User: The target is the small subunit of an NAD(P)H nitrite reductase from Paenibacillaceae, possibly just one domain of it.

Target: MNVTQTEVYVGQVQDFLMQIGRVVVVGDTELAIFRTSDDTLYAVENSSPHPKGGPLAEGIVSGYYLYDPLHDWKIDLRSGEVQAPDRGTAVTYPVIVEGDRVKVCLRHQAIPVELK

Starting minibinder: MPDFDEAMENVRLARELAHEAKAKGNLEAAREVIIKYFDEFVEKYGDEKNPETRIIVRRIMRKFLRLLREVA

Where does the binder sit?

Advisor: Its second and third helices cover target strand residues I60, S62, Y67, D72 and K74, along with loop residues including L17 to I20, E58, G59 and P69. All structures and binding changes here are computed by a model, and none is measured. Each mutant is compared with the parent, the best design so far.

User: What does R59E+L65Q+A72Q do?

Advisor: It is expected to be a stronger binder and becomes the parent. In helix 3, Q65 keeps leucine's contact with target I60, reaches P69 and hydrogen-bonds to the E58 backbone. That amide plausibly helps, though no substitution is isolated. Binder E59 has no stable partner, and terminal Q72 only grazes target I20.

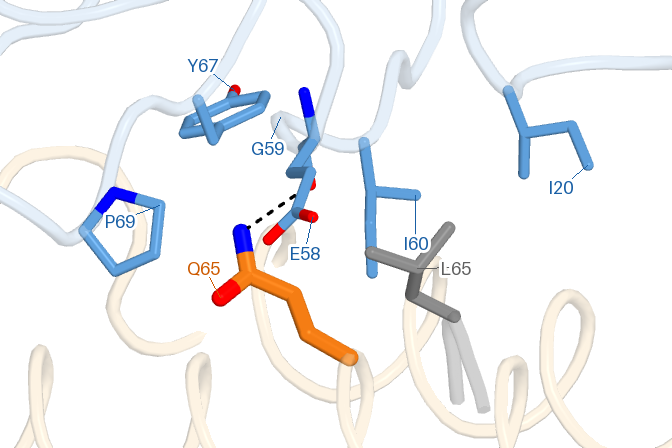
L65Q near target E58, I60 and P69, with the old side chain gray, the new one orange and target residues blue. Dashes in these pictures mark polar contacts in a single prediction; a bond that most other predictions lack is treated as absent in the text.

User: And A7S+R62F?

Advisor: The modelled interaction gets stronger, so both carry forward. Binder position 7, in helix 1, has no lasting target contact. In a shifted pose, helix 3's F62 lies against target I60 as well as arginine's partner P69, suggesting that a ring suits this nonpolar patch.

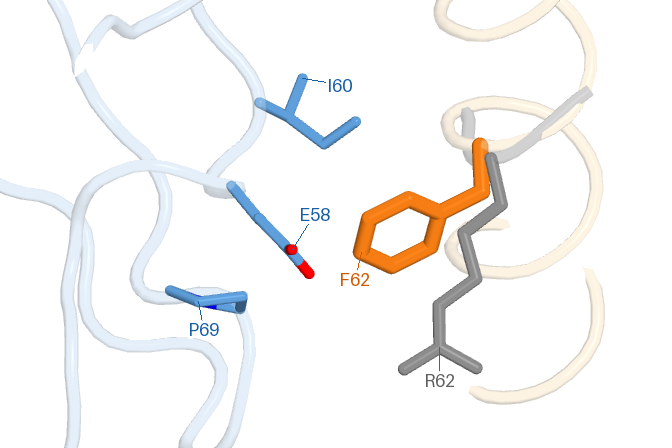
R62F near target I60 and P69, with the old binder overlaid on the new pose.

User: What about D39S+R54L?

Advisor: It badly underperforms in silico. In the parent, helix 2's D39 hydrogen-bonds to target Q19 and S62, while helix 3's R54 forms a salt bridge with target D72. The mutant has no reliably predicted pose, so either or both may be anchors.

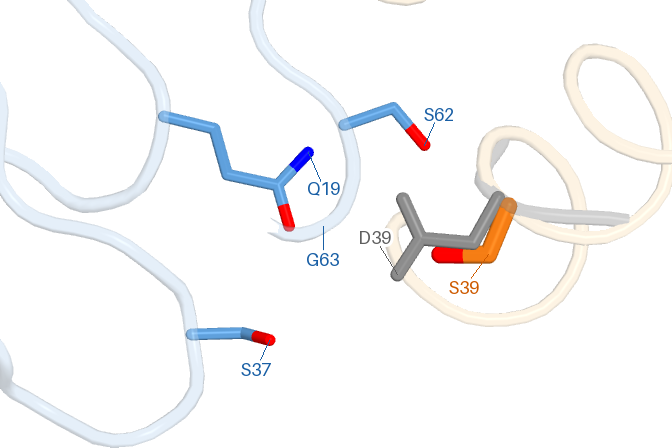
D39S overlaid on the parent's pose, near target Q19 and S62.

User: How does Q65Y+Q72Y fare?

Advisor: It is predicted to diminish binding sharply. Binder Y65 still touches target I20 and I60 but lacks the hydrogen bonds Q65 now makes to the E58 and G59 backbone. Binder Y72 preserves glutamine's contacts with target L17 and M18, making position 65 the likelier cause.

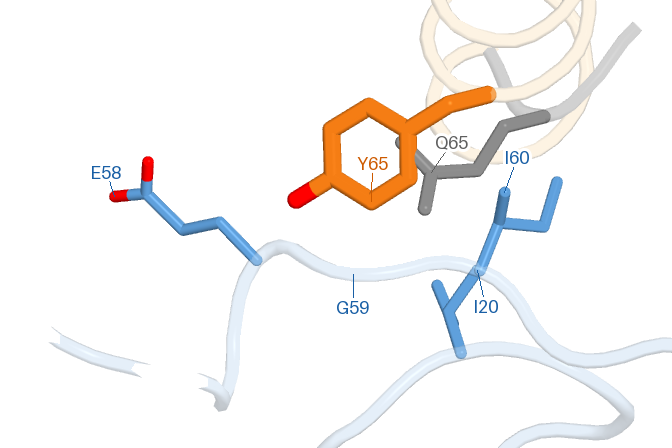
Q65Y beside target I20, E58, G59 and I60.

User: And R58K+Q65N?

Advisor: This mutant is inferior by the score. Helix 3's K58 touches target D72 without arginine's salt bridge. Binder N65 keeps the bond to target E58 but misses G59 and I20, perhaps because asparagine is one carbon shorter.

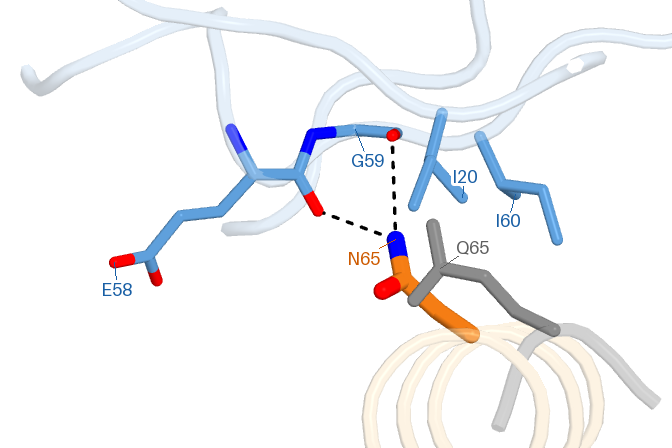
Q65N beside target I20, E58, G59 and I60.

User: What happens with R69F+Q72F?

Advisor: The modelled interaction gets much weaker. Helix 3's F69 rests on target I20, as arginine does. Binder F72 touches target L17 and I20 but loses M18, including a backbone hydrogen bond. That may contribute, since phenylalanine's ring has no polar group.

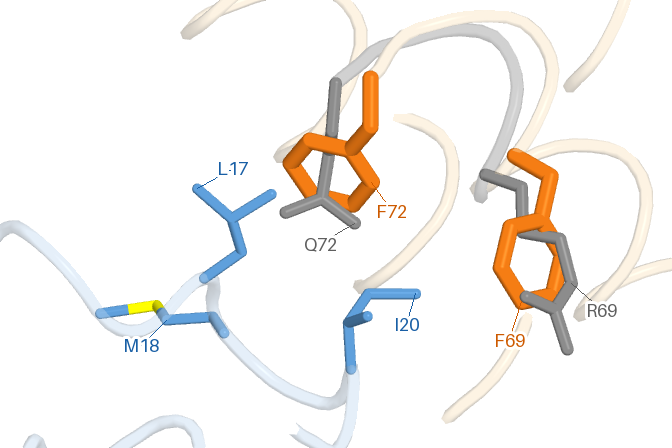
Q72F+R69F near target L17, M18 and I20, with the old binder overlaid on the new pose.

User: And V42I+F62L?

Advisor: It is expected to be a far weaker binder. Helix 2's I42 retains valine's partners, target S62 and Y67, while binder L62 keeps target I60 and loses P69. Shape may matter, but these small contact changes do not explain so large a drop.

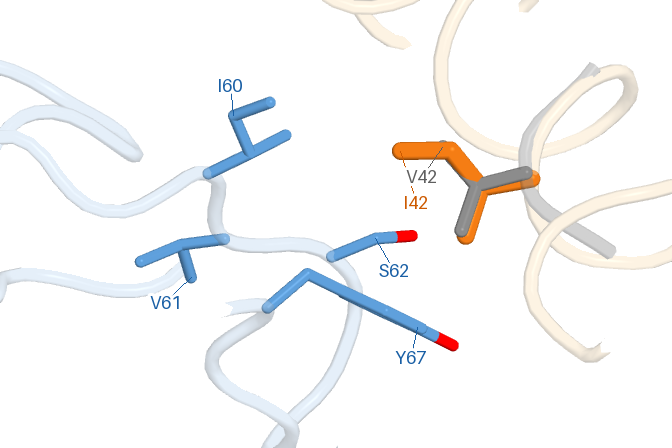
V42I beside target S62 and Y67.

User: What does I35T+F38T do?

Advisor: It underperforms heavily in silico. Binder T35 gains a hydrogen bond to target Q19 but loses isoleucine's contacts with M18 and S37. Binder T38 still meets target I60, with a smaller side chain. Both helix 2 positions probably bury less nonpolar surface.

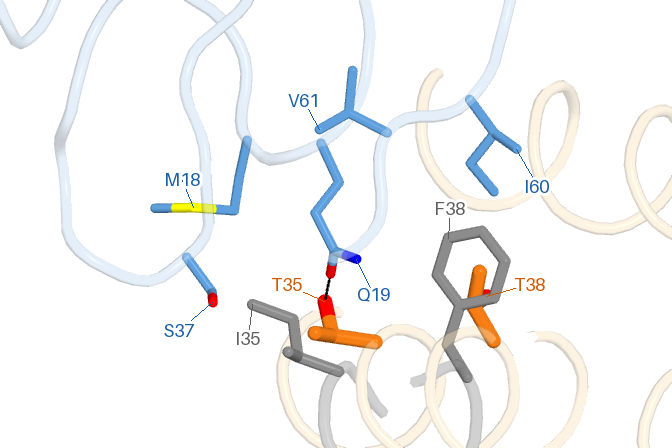
I35T+F38T near target M18, Q19, S37 and I60.

User: And I34V+R58K?

Advisor: This pair is predicted to boost binding and gives the new parent. Helix 2 position 34 has no persistent target contact either way. Here binder K58 keeps the salt bridge to target D72 and adds a hydrogen bond to the P69 backbone. That points toward Q65N as the liability in R58K+Q65N, although V34 may also contribute here.

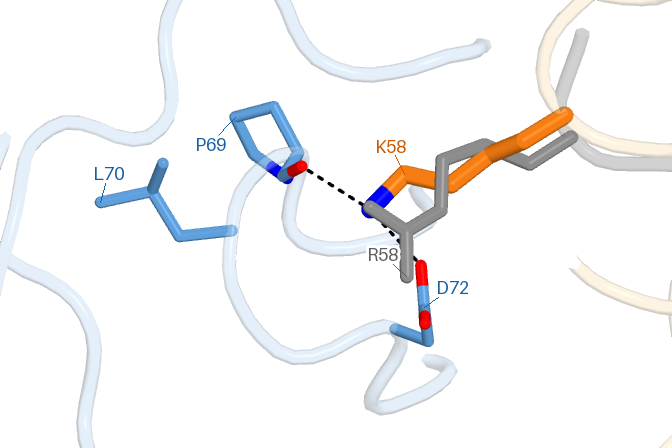
R58K beside target P69, L70 and D72.

User: How about R31H+L68A?

Advisor: The modelled interaction gets weaker. Helix 2's R31 touches target M18 but sits near the like-charged target R35. Binder H31 avoids that pairing, meets target L17 and I20, and bonds to the M18 backbone. However, helix 3's A68 loses leucine's contact with target Q19 and the pose moves, possibly outweighing those gains.

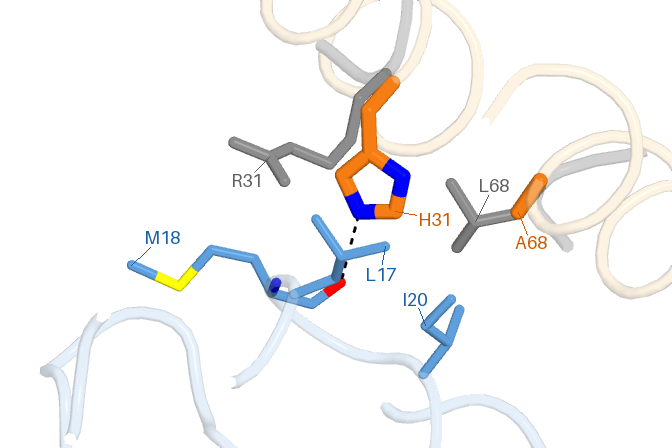
R31H+L68A near target L17, M18 and I20, with the old binder overlaid on the new pose.

User: And M61A+L68V?

Advisor: It is expected to be a weaker binder. In helix 3, A61 gives up methionine's contact with target I60, and V68 moves from target Q19 to I60. The smaller side chains may let the binder slide, with its R31 and I35 both leaving target M18.

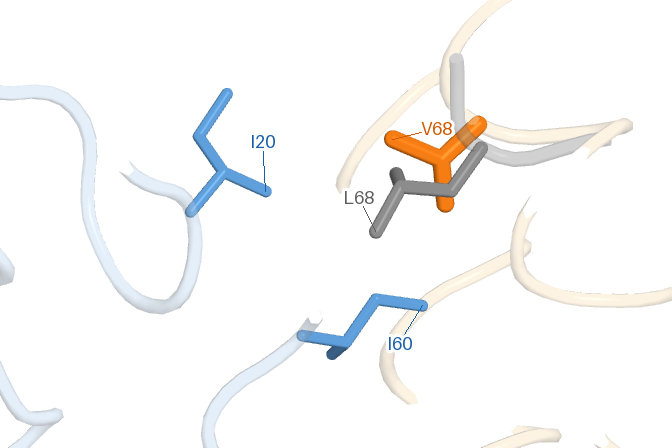
L68V near target I20 and I60, with the old binder overlaid on the new pose.

User: What about I35T+F38I+D47E?

Advisor: It is far inferior by the score. Binder T35 again loses target M18 and S37, and binder I38 only brushes target I60. In the binder's loop, E47 keeps the salt bridge to target K74 but loses aspartate's hydrogen bond to Y67. Any of these could contribute.

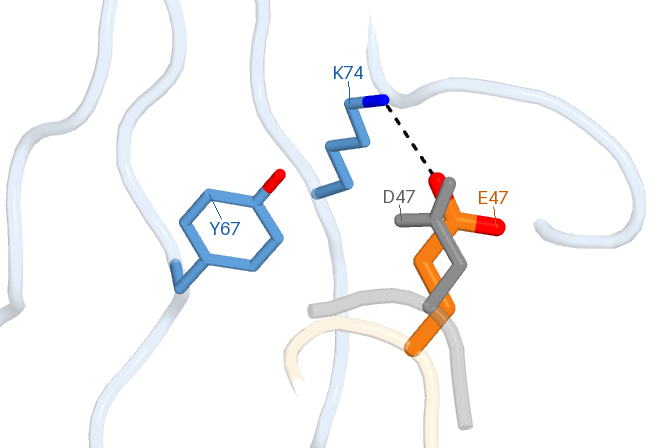
D47E beside target Y67 and K74.

User: And R31Y+Q65H+L68I?

Advisor: Predicted binding diminishes greatly as the pose shifts. Binder Y31 trades target M18 for L17 and I20, and binder I68 trades Q19 for I60. Binder H65 bonds to the backbone of target I60 and Y67 instead of E58 and G59. The new contacts apparently fail to replace the old.

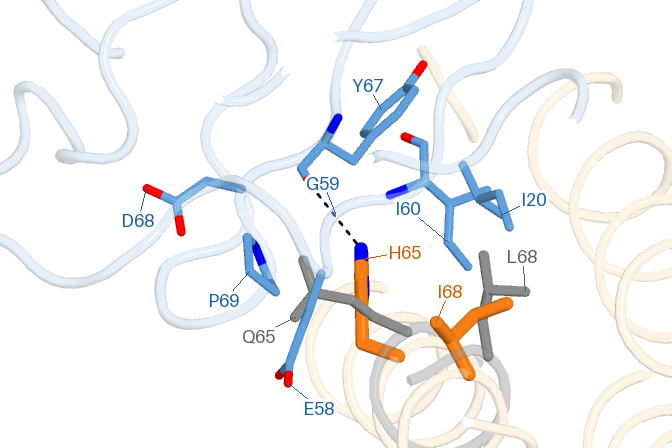
Q65H+L68I near target G59, I60, Y67 and P69, with the old binder overlaid on the new pose.

User: How does R31L+L68S+Q72I fare?

Advisor: The modelled interaction gets far weaker. In an altered pose, binder L31 and I72 both lose target M18, and binder S68 loses target Q19. The grip on that target loop seems to loosen, including the backbone bond that isoleucine's side chain cannot make.

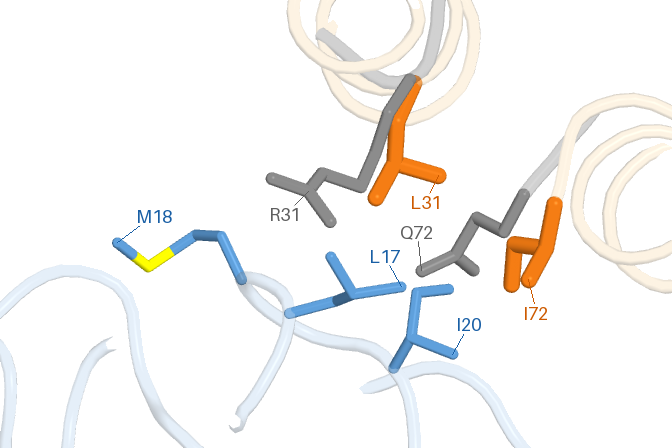
Q72I+R31L near target L17, M18 and I20, with the old binder overlaid on the new pose.

User: And Q65N+L68P+R69Q?

Advisor: It underperforms in silico. Binder N65 holds only target E58, while binder P68 and Q69 lose target Q19 and I20 respectively. Proline may also distort the end of helix 3, which would fit the displaced pose.

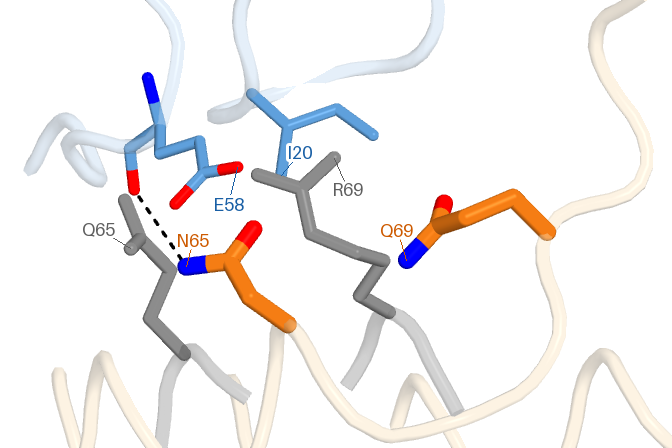
Q65N+R69Q near target I20 and E58, with the old binder overlaid on the new pose.

User: What does V42L+D47N do?

Advisor: It is predicted to diminish binding substantially. Binder L42 keeps target Y67 but loses S62. Neutral N47 loses both the salt bridge to target K74 and the hydrogen bond to Y67, suggesting that the binder's loop benefits from an acid.

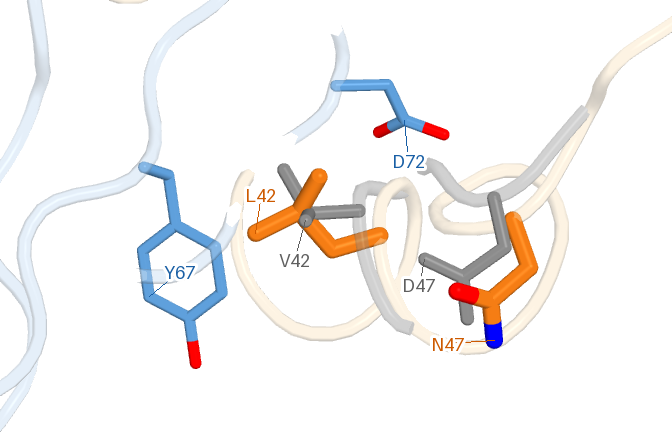
V42L+D47N near target Y67 and D72, with the old binder overlaid on the new pose.

User: And R31Y+L68Y?

Advisor: It is expected to be a much weaker binder. Binder Y68 bonds to the target Q19 backbone and spreads over E58 to I60, while Y31 swaps target M18 for I20. The rings may force the accompanying shift, in which binder I35 loses target M18 and S37, and D39 loses its bond to Q19.

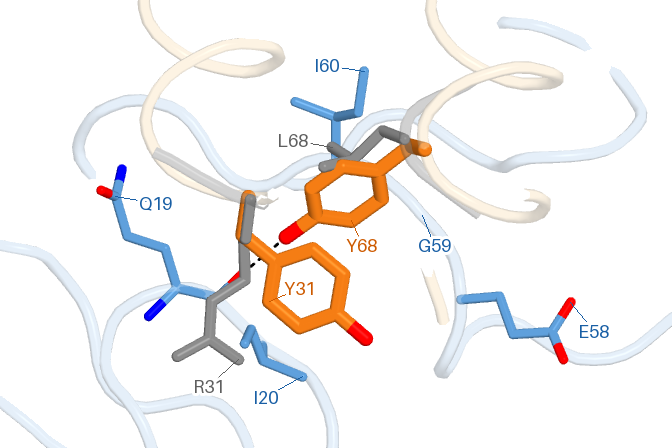
L68Y+R31Y near target Q19, I20 and I60, with the old binder overlaid on the new pose.

User: What about F38I+V42Q+R54V?

Advisor: It is markedly inferior by the score. The binder adopts a different pose, with none of these positions in sustained contact. Losing the packing on target I60, S62 and Y67 together with the D72 salt bridge probably leaves too little to hold it in place.

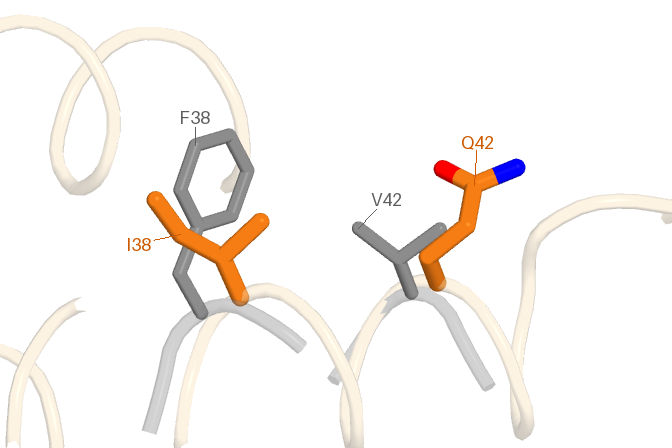
V42Q+F38I with the old binder overlaid on the new pose and no target residue close enough to draw.

User: Which design is best overall?

Advisor: The one carrying A7S+I34V+R58K+R59E+R62F+L65Q+A72Q. It has a confidently modelled interface and is expected to be a far stronger binder than the start.

Final sequence: MPDFDESMENVRLARELAHEAKAKGNLEAAREVVIKYFDEFVEKYGDEKNPETRIIVKEIMFKFQRLLREVQ

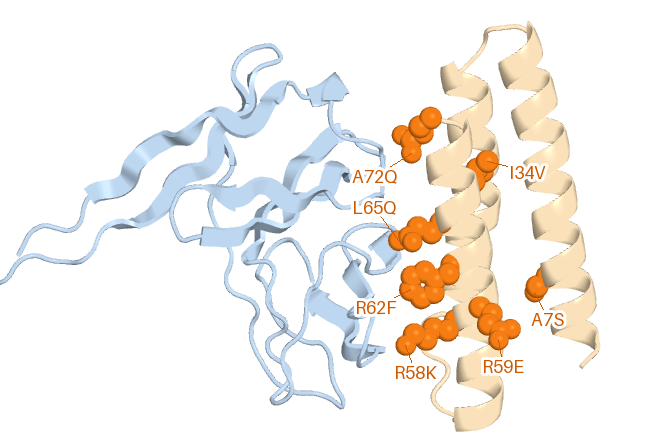
The final complex, with the target pale blue, the binder pale orange and side chains differing from the start as orange spheres.

User: So what does this target want from a binder?

Advisor: The predictions favor a nonpolar center with polar anchors around it, though the substitutions come in groups, so individual roles are inferred. Binder F38, M61 and F62 cover target I60, I35 fits against target M18, Q19 and S37, and compact V42 meets target S62 and Y67.

Around them, the predictions favor aspartate at binder 39 for target Q19 and S62, aspartate at 47 for target Y67 and K74, and positive R54 and K58 for target D72. Glutamine suits binder 65, reaching the target E58 and G59 backbone, and 72, reaching the M18 backbone. Binder R31, L68 and R69 line the same target M18 to I20 loop.

They argue against removing the charged anchors, shrinking the nonpolar side chains, shortening Q65, or placing rings at binder 31, 65, 68 or 72, even where those make new contacts.